Mutating a nanobody against a NIPSNAP protein

The surface this nanobody covers, on a NIPSNAP protein from Bacteroidota, is mostly helical, with short loops at its edges. It is largely polar and rich in acidic side chains, with a tryptophan and an isoleucine supplying hydrophobic patches. Every structure and outcome here is a prediction, and none rests on a binding measurement.

The target sequence: MKNIKKGIIEIRTYHLKENSGKLFHKIINEKSIPMHKRWNICVLAYGNSITDQDSYFLVRHYQNIEEKKISQDSFYGSDEWKLGPRESIISFIENSIDIVIPFNKEIKTILINLNIK

The starting nanobody: QVQLVESGGALVQPGGSLRLSCAASGFTSGTYLARWYRQAPGKEREWVAGMSSFSGSTSYEDSVKGRFTISRDDARNTVYLQMNSLKPEDTAVYYCNVVSSGEYWGQGTQVTVSS

Predicted complex (target, then binder):
Amino acid sequence: MKNIKKGIIEIRTYHLKENSGKLFHKIINEKSIPMHKRWNICVLAYGNSITDQDSYFLVRHYQNIEEKKISQDSFYGSDEWKLGPRESIISFIENSIDIVIPFNKEIKTILINLNIK
Amino acid sequence: QVQLVESGGALVQPGGSLRLSCAASGFTSGTYLARWYRQAPGKEREWVAGMSSFSGSTSYEDSVKGRFTISRDDARNTVYLQMNSLKPEDTAVYYCNVVSSGEYWGQGTQVTVSS
């Protein structure tokens, strides 16, 4: 993982179809996370809510809002996404909400230590 | 296999201009993210500019906005960084970076801005 000193943190949450949280996590962990790594997108943390399996979070870092846009345009616009995990991932998502906050080095450290296996 | 080769680095006076090139070979078709990074002596490598081949959108680090422009020539598989109004603090090795399904780096090209 690159040495991150500044930027923004995107906190994306999903509300998933009833009883799909475990399968969703398996797909994210096995397909989406490796693809994020190949596309050099820094994922700080991801996983199911401890109180609700069907609530899910994905936390990513970007240099700024514009870099977030170009990175996501390329990632989600790629054939690798469209012909790969897109359908299996989107089929479970009922709603999503994004919150963007400024980077903080303490938040990064805590989130990386929380990564779910 | 993808190979990236940067060129165009030189010694220039403050206020001068340079255009860096990043020629890609072995690159398969598809969407990519092109970026420029730089590393000054004794400092960490820092992101400078980026561009999505999908949308054509560009992004710049604050200290170079309005002075640097990233662009591409798809016919030549080449990404450019036009650097205007150069300052001594722009002195660094500049690296081309391309991300598609995988991350690729060039060897770097030296830019020195000195009065």

Numbering runs sequentially along each chain, without an antibody scheme. At the start, the binder's CDR2 lies along the target's E66 to G77, CDR3 meets the target's R38, W39, N40 and E80, and CDR1 sits between them. Framework residues E44 and W47 reach the target's K5 and its Q63 to E67 stretch, respectively. Mutations are always in the binder, and each design is built from and compared with the parent, meaning the best design so far.

The first design, R35→H in CDR1, ranks far worse than the parent. The arginine only grazes the target's N40 and E67, yet with histidine the binder cannot be placed reliably. A short, rigid ring may fit this spot poorly, but such faint contacts do not explain so large a change.

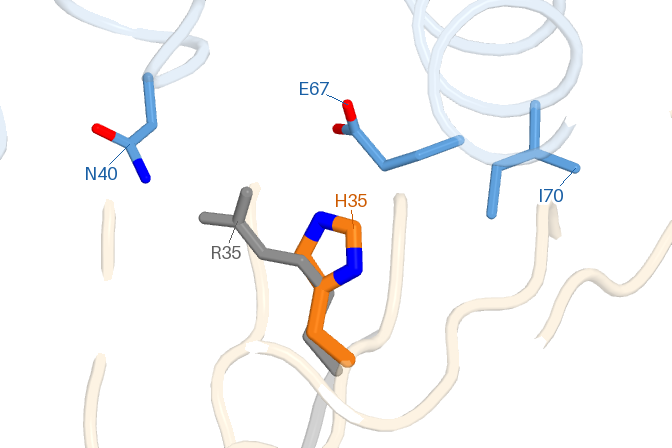
R35→H beside target N40, E67 and I70, with the old side chain in gray, the new one in orange and target residues in blue. These views use one predicted model apiece and draw its polar contacts as dashes; the text goes by what most predictions agree on, which may be fewer bonds.

L33→Y in CDR1 with G102→A in CDR3 is predicted to be harmless, with no real gain. The tyrosine keeps the leucine's contacts with target I70 and S71, reaches S74 and hydrogen-bonds to E67, while binder E46 gains a salt bridge to target K6. Against that, position 102 loses its backbone hydrogen bond to target R38, and Y32 loses its own to target S74. Gains and losses may simply cancel, and the parent stays.

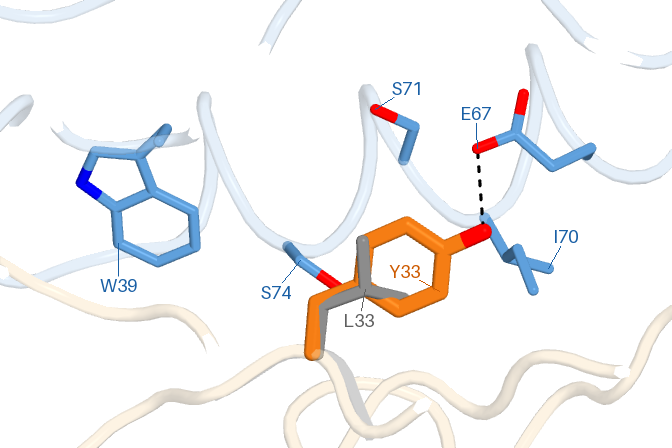
L33→Y among target W39, E67, I70, S71 and S74.

With G30→P in CDR1 and F54→A in CDR2, predicted affinity increases. The proline just brushes target D79, where glycine made no steady contact. The alanine keeps the phenylalanine's contact with target G77 but gives up D73. CDR1 also resettles: T31 leaves target W39 and S74 and hydrogen-bonds to the backbone of D79. Proline may stiffen the loop, and an aromatic ring may be of little use beside an aspartate, but the two effects cannot be separated. Both mutations enter the parent.

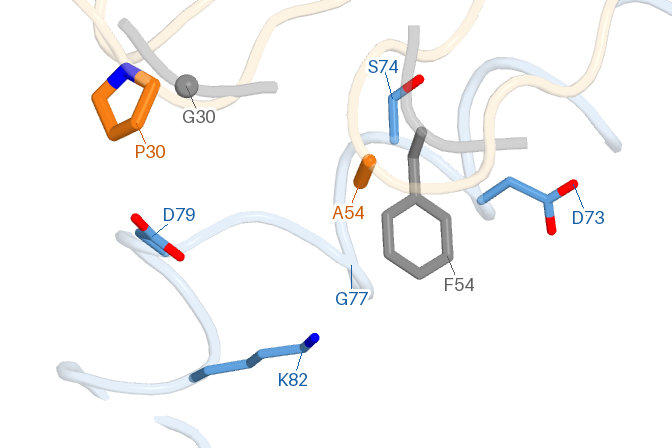
F54→A and G30→P near target D73, G77 and D79.

The CDR3 pair V99→I and S101→G is expected to reduce affinity. Isoleucine rests against target N40 as well as W39, but glycine has no hydroxyl to keep the serine's hydrogen bond to target E80. The neighbours suffer too, with S100 leaving target W39 and G102 losing its backbone bond to R38. The loop seems less well seated, and either mutation could be responsible.

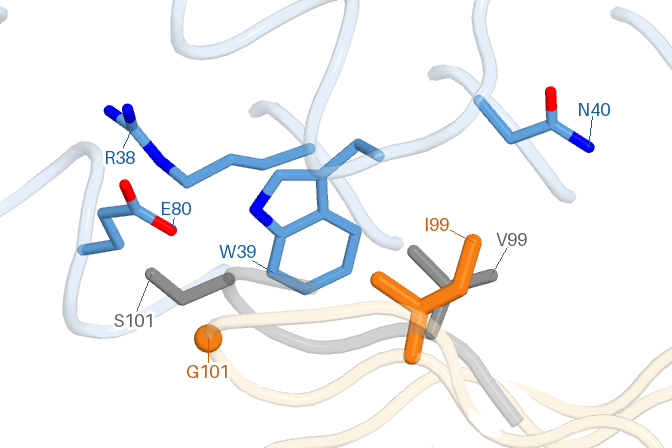
V99→I and S101→G facing target R38, W39, N40 and E80.

Next come M51→R and S57→T in CDR2, and the predicted effect is negative. Position 51 is only on the fringe of target I70 with either side chain, whereas the threonine leans on I70 more firmly than the serine did. In CDR1, Y32 gains target W39, S78 and D79, but T31 loses its hold on S78 and D79, and L33 comes off I70. This mixed exchange does not single out a cause.

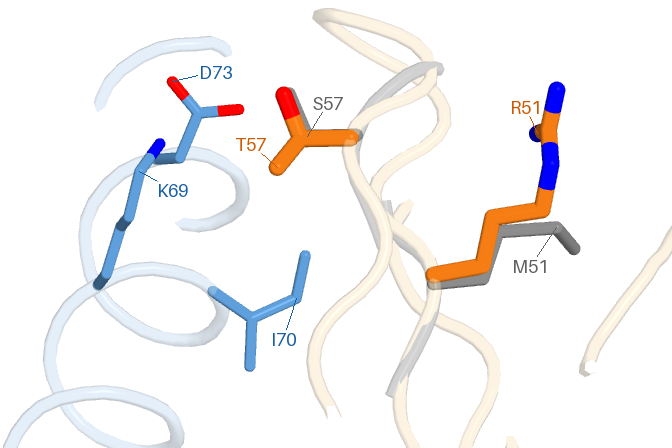
S57→T and M51→R near target K69, I70 and D73.

Combining S52→F in CDR2 with E103→D in CDR3 is predicted to be very harmful, and no dependable binding geometry emerges. In the parent, S52 fits against target I70 and hydrogen-bonds to S74, while E103 hydrogen-bonds to target N40. A phenyl ring probably crowds the helix, and aspartate, one carbon shorter than glutamate, may fall short of N40. Either could be enough.

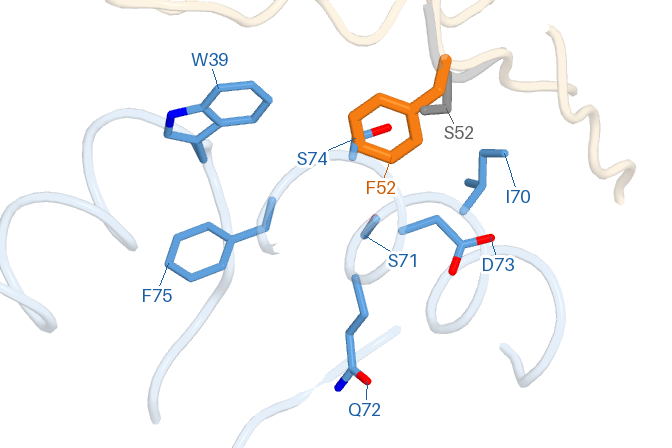
S52→F laid onto the parent's pose, with the target's W39 and I70 to F75.

R35→T in CDR1 together with S100→M in CDR3 leaves predicted affinity about the same, so the parent is kept. In this parent R35 forms a salt bridge with target E67, which threonine cannot replace, and the methionine makes less contact with target W39 than the serine did. Unless the mutations compensate for each other, the salt bridge looks dispensable. That suggests the earlier trouble with histidine involved more than losing a positive charge.

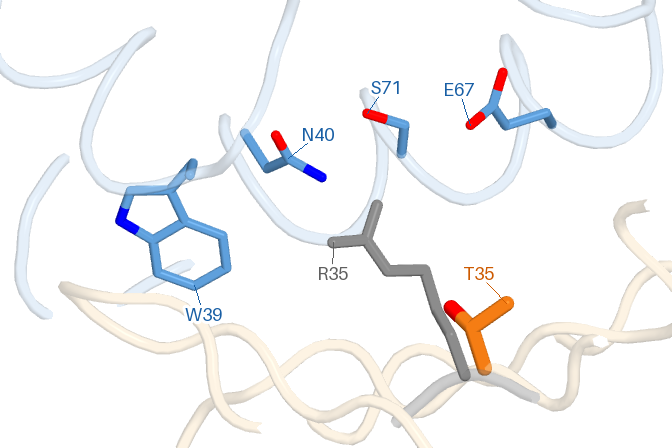
R35→T near target W39, N40, E67 and S71.

For L33→K alone, predicted affinity decreases sharply. The leucine lies against target I70 and S74, and with lysine the model finds no convincing arrangement of the complex. The likely cost is putting a charge into a partly hydrophobic contact, where it would have to shed water. The acidic residues elsewhere on this face apparently do not make up for that.

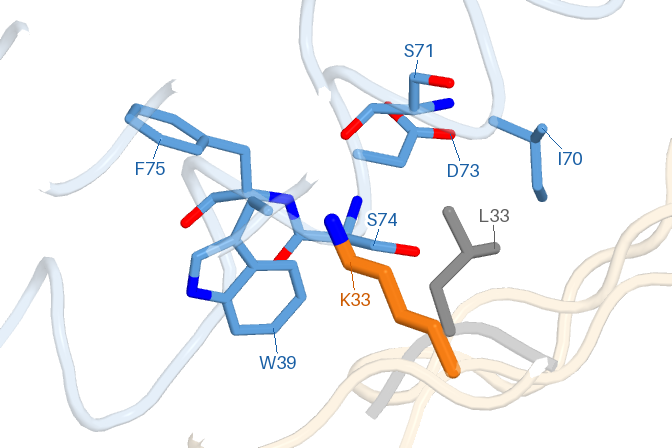
L33→K laid onto the parent's pose, beside target W39, I70, S71 and S74.

T31→S in CDR1 with G50→A in CDR2 ranks far worse, and the binder's placement becomes uncertain. T31 touches target S78 and hydrogen-bonds to the backbone of D79, while G50 sits at the edge of target I70. Serine keeps the hydroxyl but loses a methyl group, and alanine adds one where there may be no room. The pairing leaves open which matters.

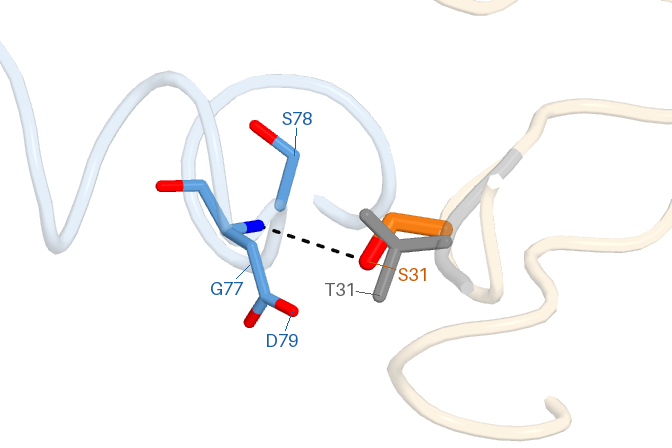
T31→S beside target G77, S78 and D79.

On its own, T31→Y is predicted to be harmful. The threonine's contacts with target S78 and D79 give way to a complex too poorly defined to read. A long aromatic side chain may be hard to accommodate where a compact, branched one sat.

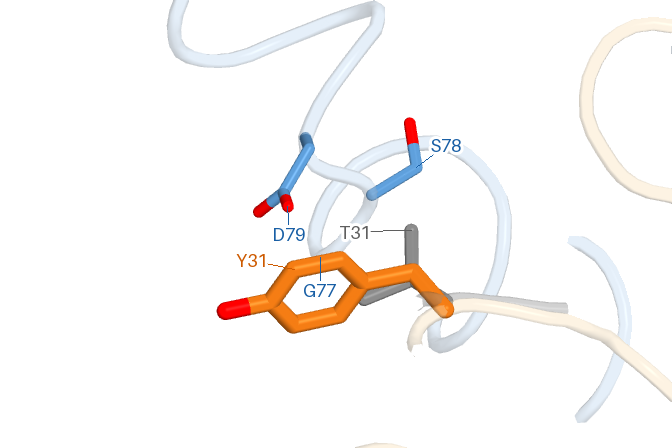
T31→Y laid onto the parent's pose, near target G77, S78 and D79.

The predicted effect of L33→F is strongly negative. Phenylalanine is hydrophobic like the leucine that meets target I70 and S74, yet it yields no trustworthy pose. Size alone is an incomplete explanation, since tyrosine was tolerated here. The tyrosine's hydrogen bond to target E67 may have paid for its ring, although that design also had a different parent and a second mutation.

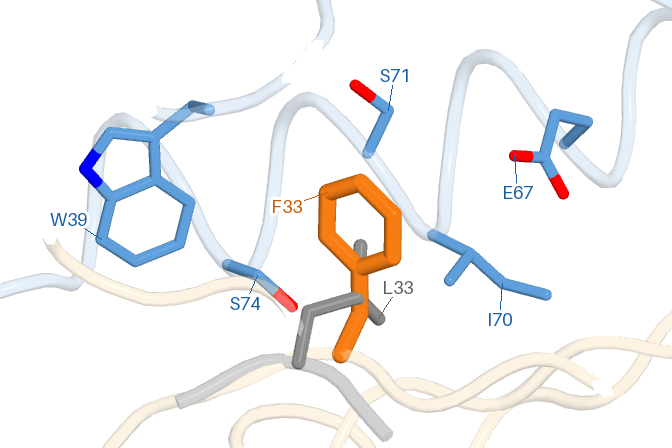
L33→F among target W39, E67, I70, S71 and S74.

E103→K in CDR3 is expected to reduce affinity greatly. The glutamate lies against target N40 and hydrogen-bonds to it, whereas the lysine design has no settled position on the target. Reversing the charge removes a hydrogen-bond acceptor and would bring a positive group near the target's K37 and R38, which plausibly repel it.

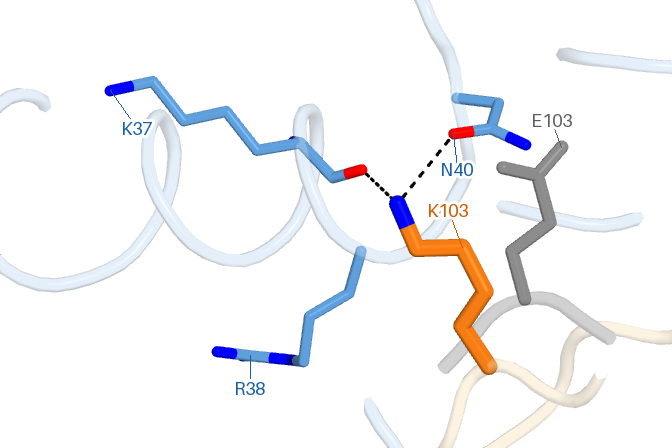
E103→K near target K37, R38 and N40.

Predicted affinity decreases with L33→N in CDR1 and S57→R in CDR2, and again the docking is unreliable. Asparagine puts a polar amide where leucine covered target I70 and S74. Arginine replaces a serine that only skirted target K69, I70 and D73, so it could meet either a like or an opposite charge. The loss of leucine is a reasonable suspect, but it is not isolated here.

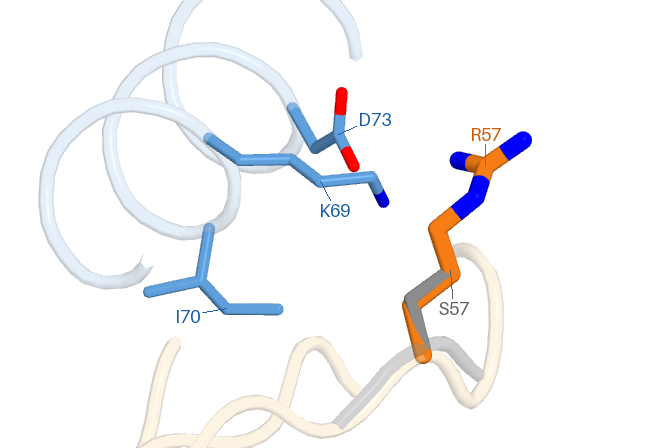
S57→R laid onto the parent's pose, beside target K69, I70 and D73.

The single mutation T31→I ranks far better than the parent. Curiously, isoleucine makes no steady contact with the target, giving up the threonine's hold on S78 and D79. Instead the neighbouring Y32 settles against target W39, S78 and D79. Some contacts go, including S59 against target E66, S100 against W39 and the hydrogen bond from S101 to E80. The benefit is probably indirect, with a branched, nonpolar side chain favouring a loop shape that presents Y32 well. Those Y32 contacts cannot be the whole story, since they also appeared in the poorer design with M51→R and S57→T. I31 joins P30 and A54 in the parent.

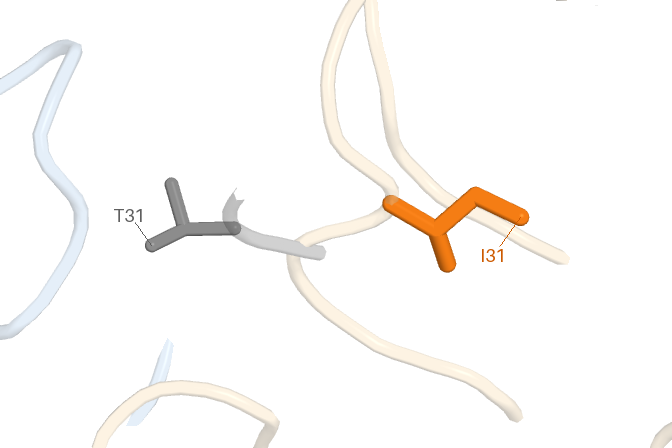
T31→I with the old binder laid onto the new pose, where no target residue is close enough to be drawn.

Y32→L in CDR1 is predicted to be harmful. The tyrosine spans target W39, S78, D79 and E80, and leucine retains only W39. Farther away, the salt bridge from R35 to target E67, the contact of E44 with target K5 and the backbone bond from E103 to target R38 all disappear. Leucine seems able to serve the hydrophobic side of this site without reaching its polar rim.

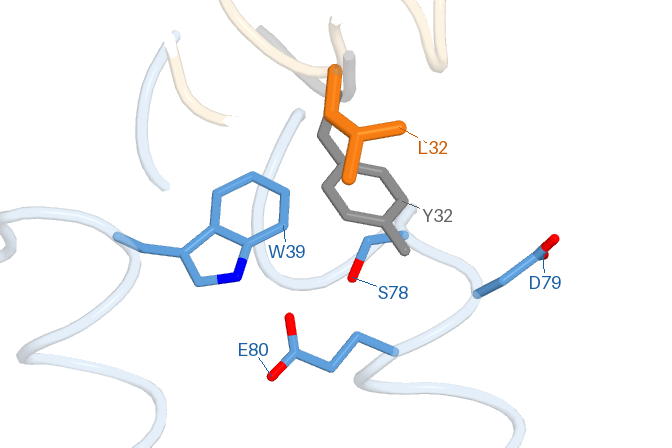
Y32→L facing target W39, S78, D79 and E80.

Tried by itself, S101→G in CDR3 has a neutral predicted effect and is not carried forward. The serine now only grazes target R38, and glycine is similarly marginal to R38 and E80. The salt bridge from R35 to target E67 is lost, once more without evident cost. This does not pin the earlier CDR3 loss on V99→I, because in that parent S101 still had a hydrogen bond to lose.

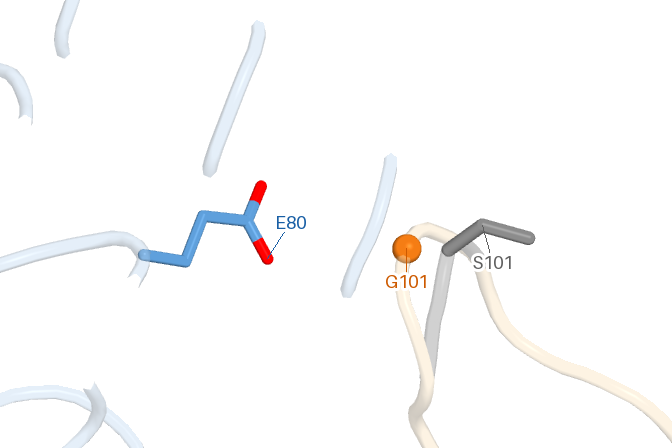
S101→G beside target E80.

With S55→N in CDR2, predicted affinity decreases steeply. The serine hydrogen-bonds to target D73, but asparagine finds no stable partner. S52 loses its own bond to D73 as well, and the framework's W47 and E44 come away from target I70 and K5, respectively. Two small hydroxyls appear to hold the aspartate together, in a geometry that the longer amide cannot reproduce.

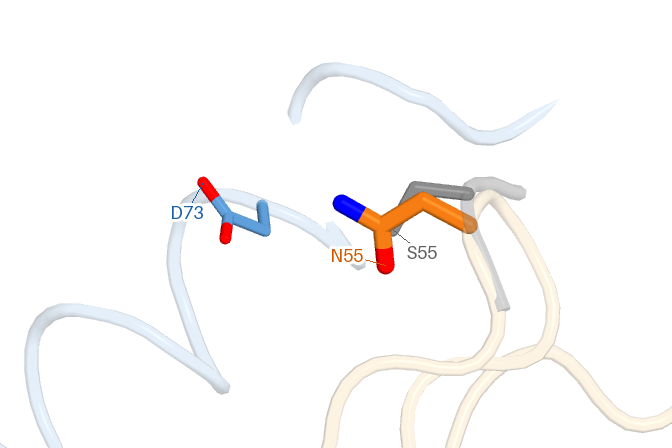
S55→N beside target D73.

Y32→F in CDR1 ranks far worse. Only the hydroxyl is removed, yet phenylalanine, like leucine, keeps target W39 and loses S78, D79 and E80. The backbone bond from E103 to target R38 goes too, and a new hydrogen bond from binder Y37 to target E67 does not make up the difference. The hydroxyl probably helps seat the ring against the polar rim, although no specific hydrogen bond from it is seen.

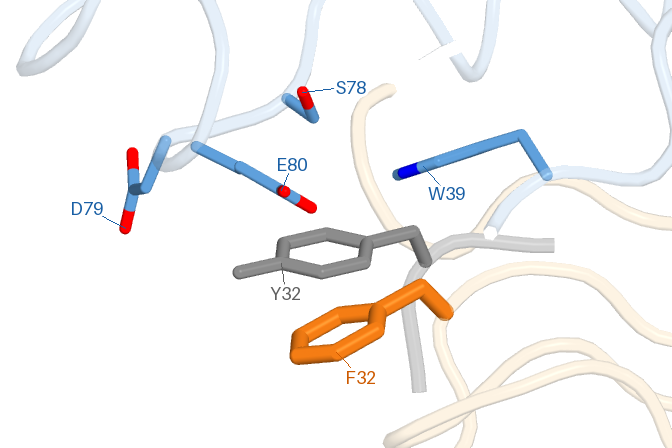
Y32→F facing target W39, S78, D79 and E80.

The best design overall carries G30→P, T31→I and F54→A. It ranks far better than the starting nanobody, and its predicted interface is moderately confident.

Its sequence: QVQLVESGGALVQPGGSLRLSCAASGFTSPIYLARWYRQAPGKEREWVAGMSSASGSTSYEDSVKGRFTISRDDARNTVYLQMNSLKPEDTAVYYCNVVSSGEYWGQGTQVTVSS

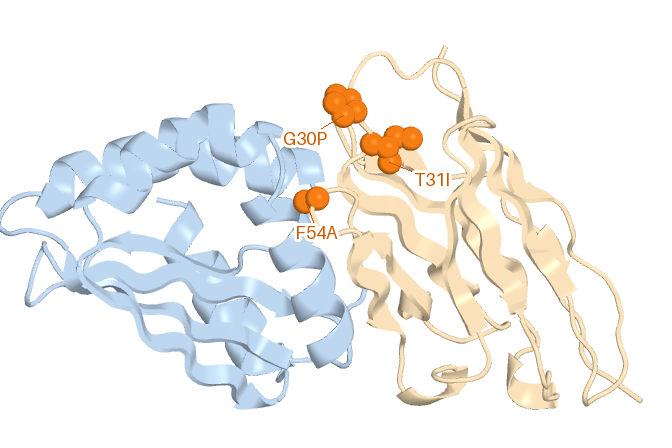
The whole final complex, with the target in pale blue, the binder in pale orange and the side chains changed from the start as orange spheres.

For this target, the predictions favor a binder that covers W39 and I70 while matching the polar groups around them. In CDR1 that means tyrosine at 32, bridging target W39 and the S78 to E80 stretch, and leucine at 33, which ends up against target W39 and S74. Isoleucine is preferred at 31, apparently for shaping the loop, and proline at 30 is favored as a pair with alanine at 54. CDR2 does best with small serines at 52 and 55 bonding to target D73, with S52 also bonding to S74. CDR3 is best left with V99 on target W39 and glutamate at 103, engaging target N40 and the backbone of R38. Binder W47, S59 and K65 complete the interface between target Q63 and I70, though they were never varied.

The predictions argue against leucine or phenylalanine at 32, lysine or phenylalanine at 33, tyrosine at 31, histidine at 35, asparagine at 55 and lysine at 103. Bulk at 52 is also suspect, though it was tried only alongside another mutation. Positions 100 and 101 and the salt bridge from R35 look more forgiving, so the contacts most worth protecting are those of Y32, L33, the two serines at target D73, and E103.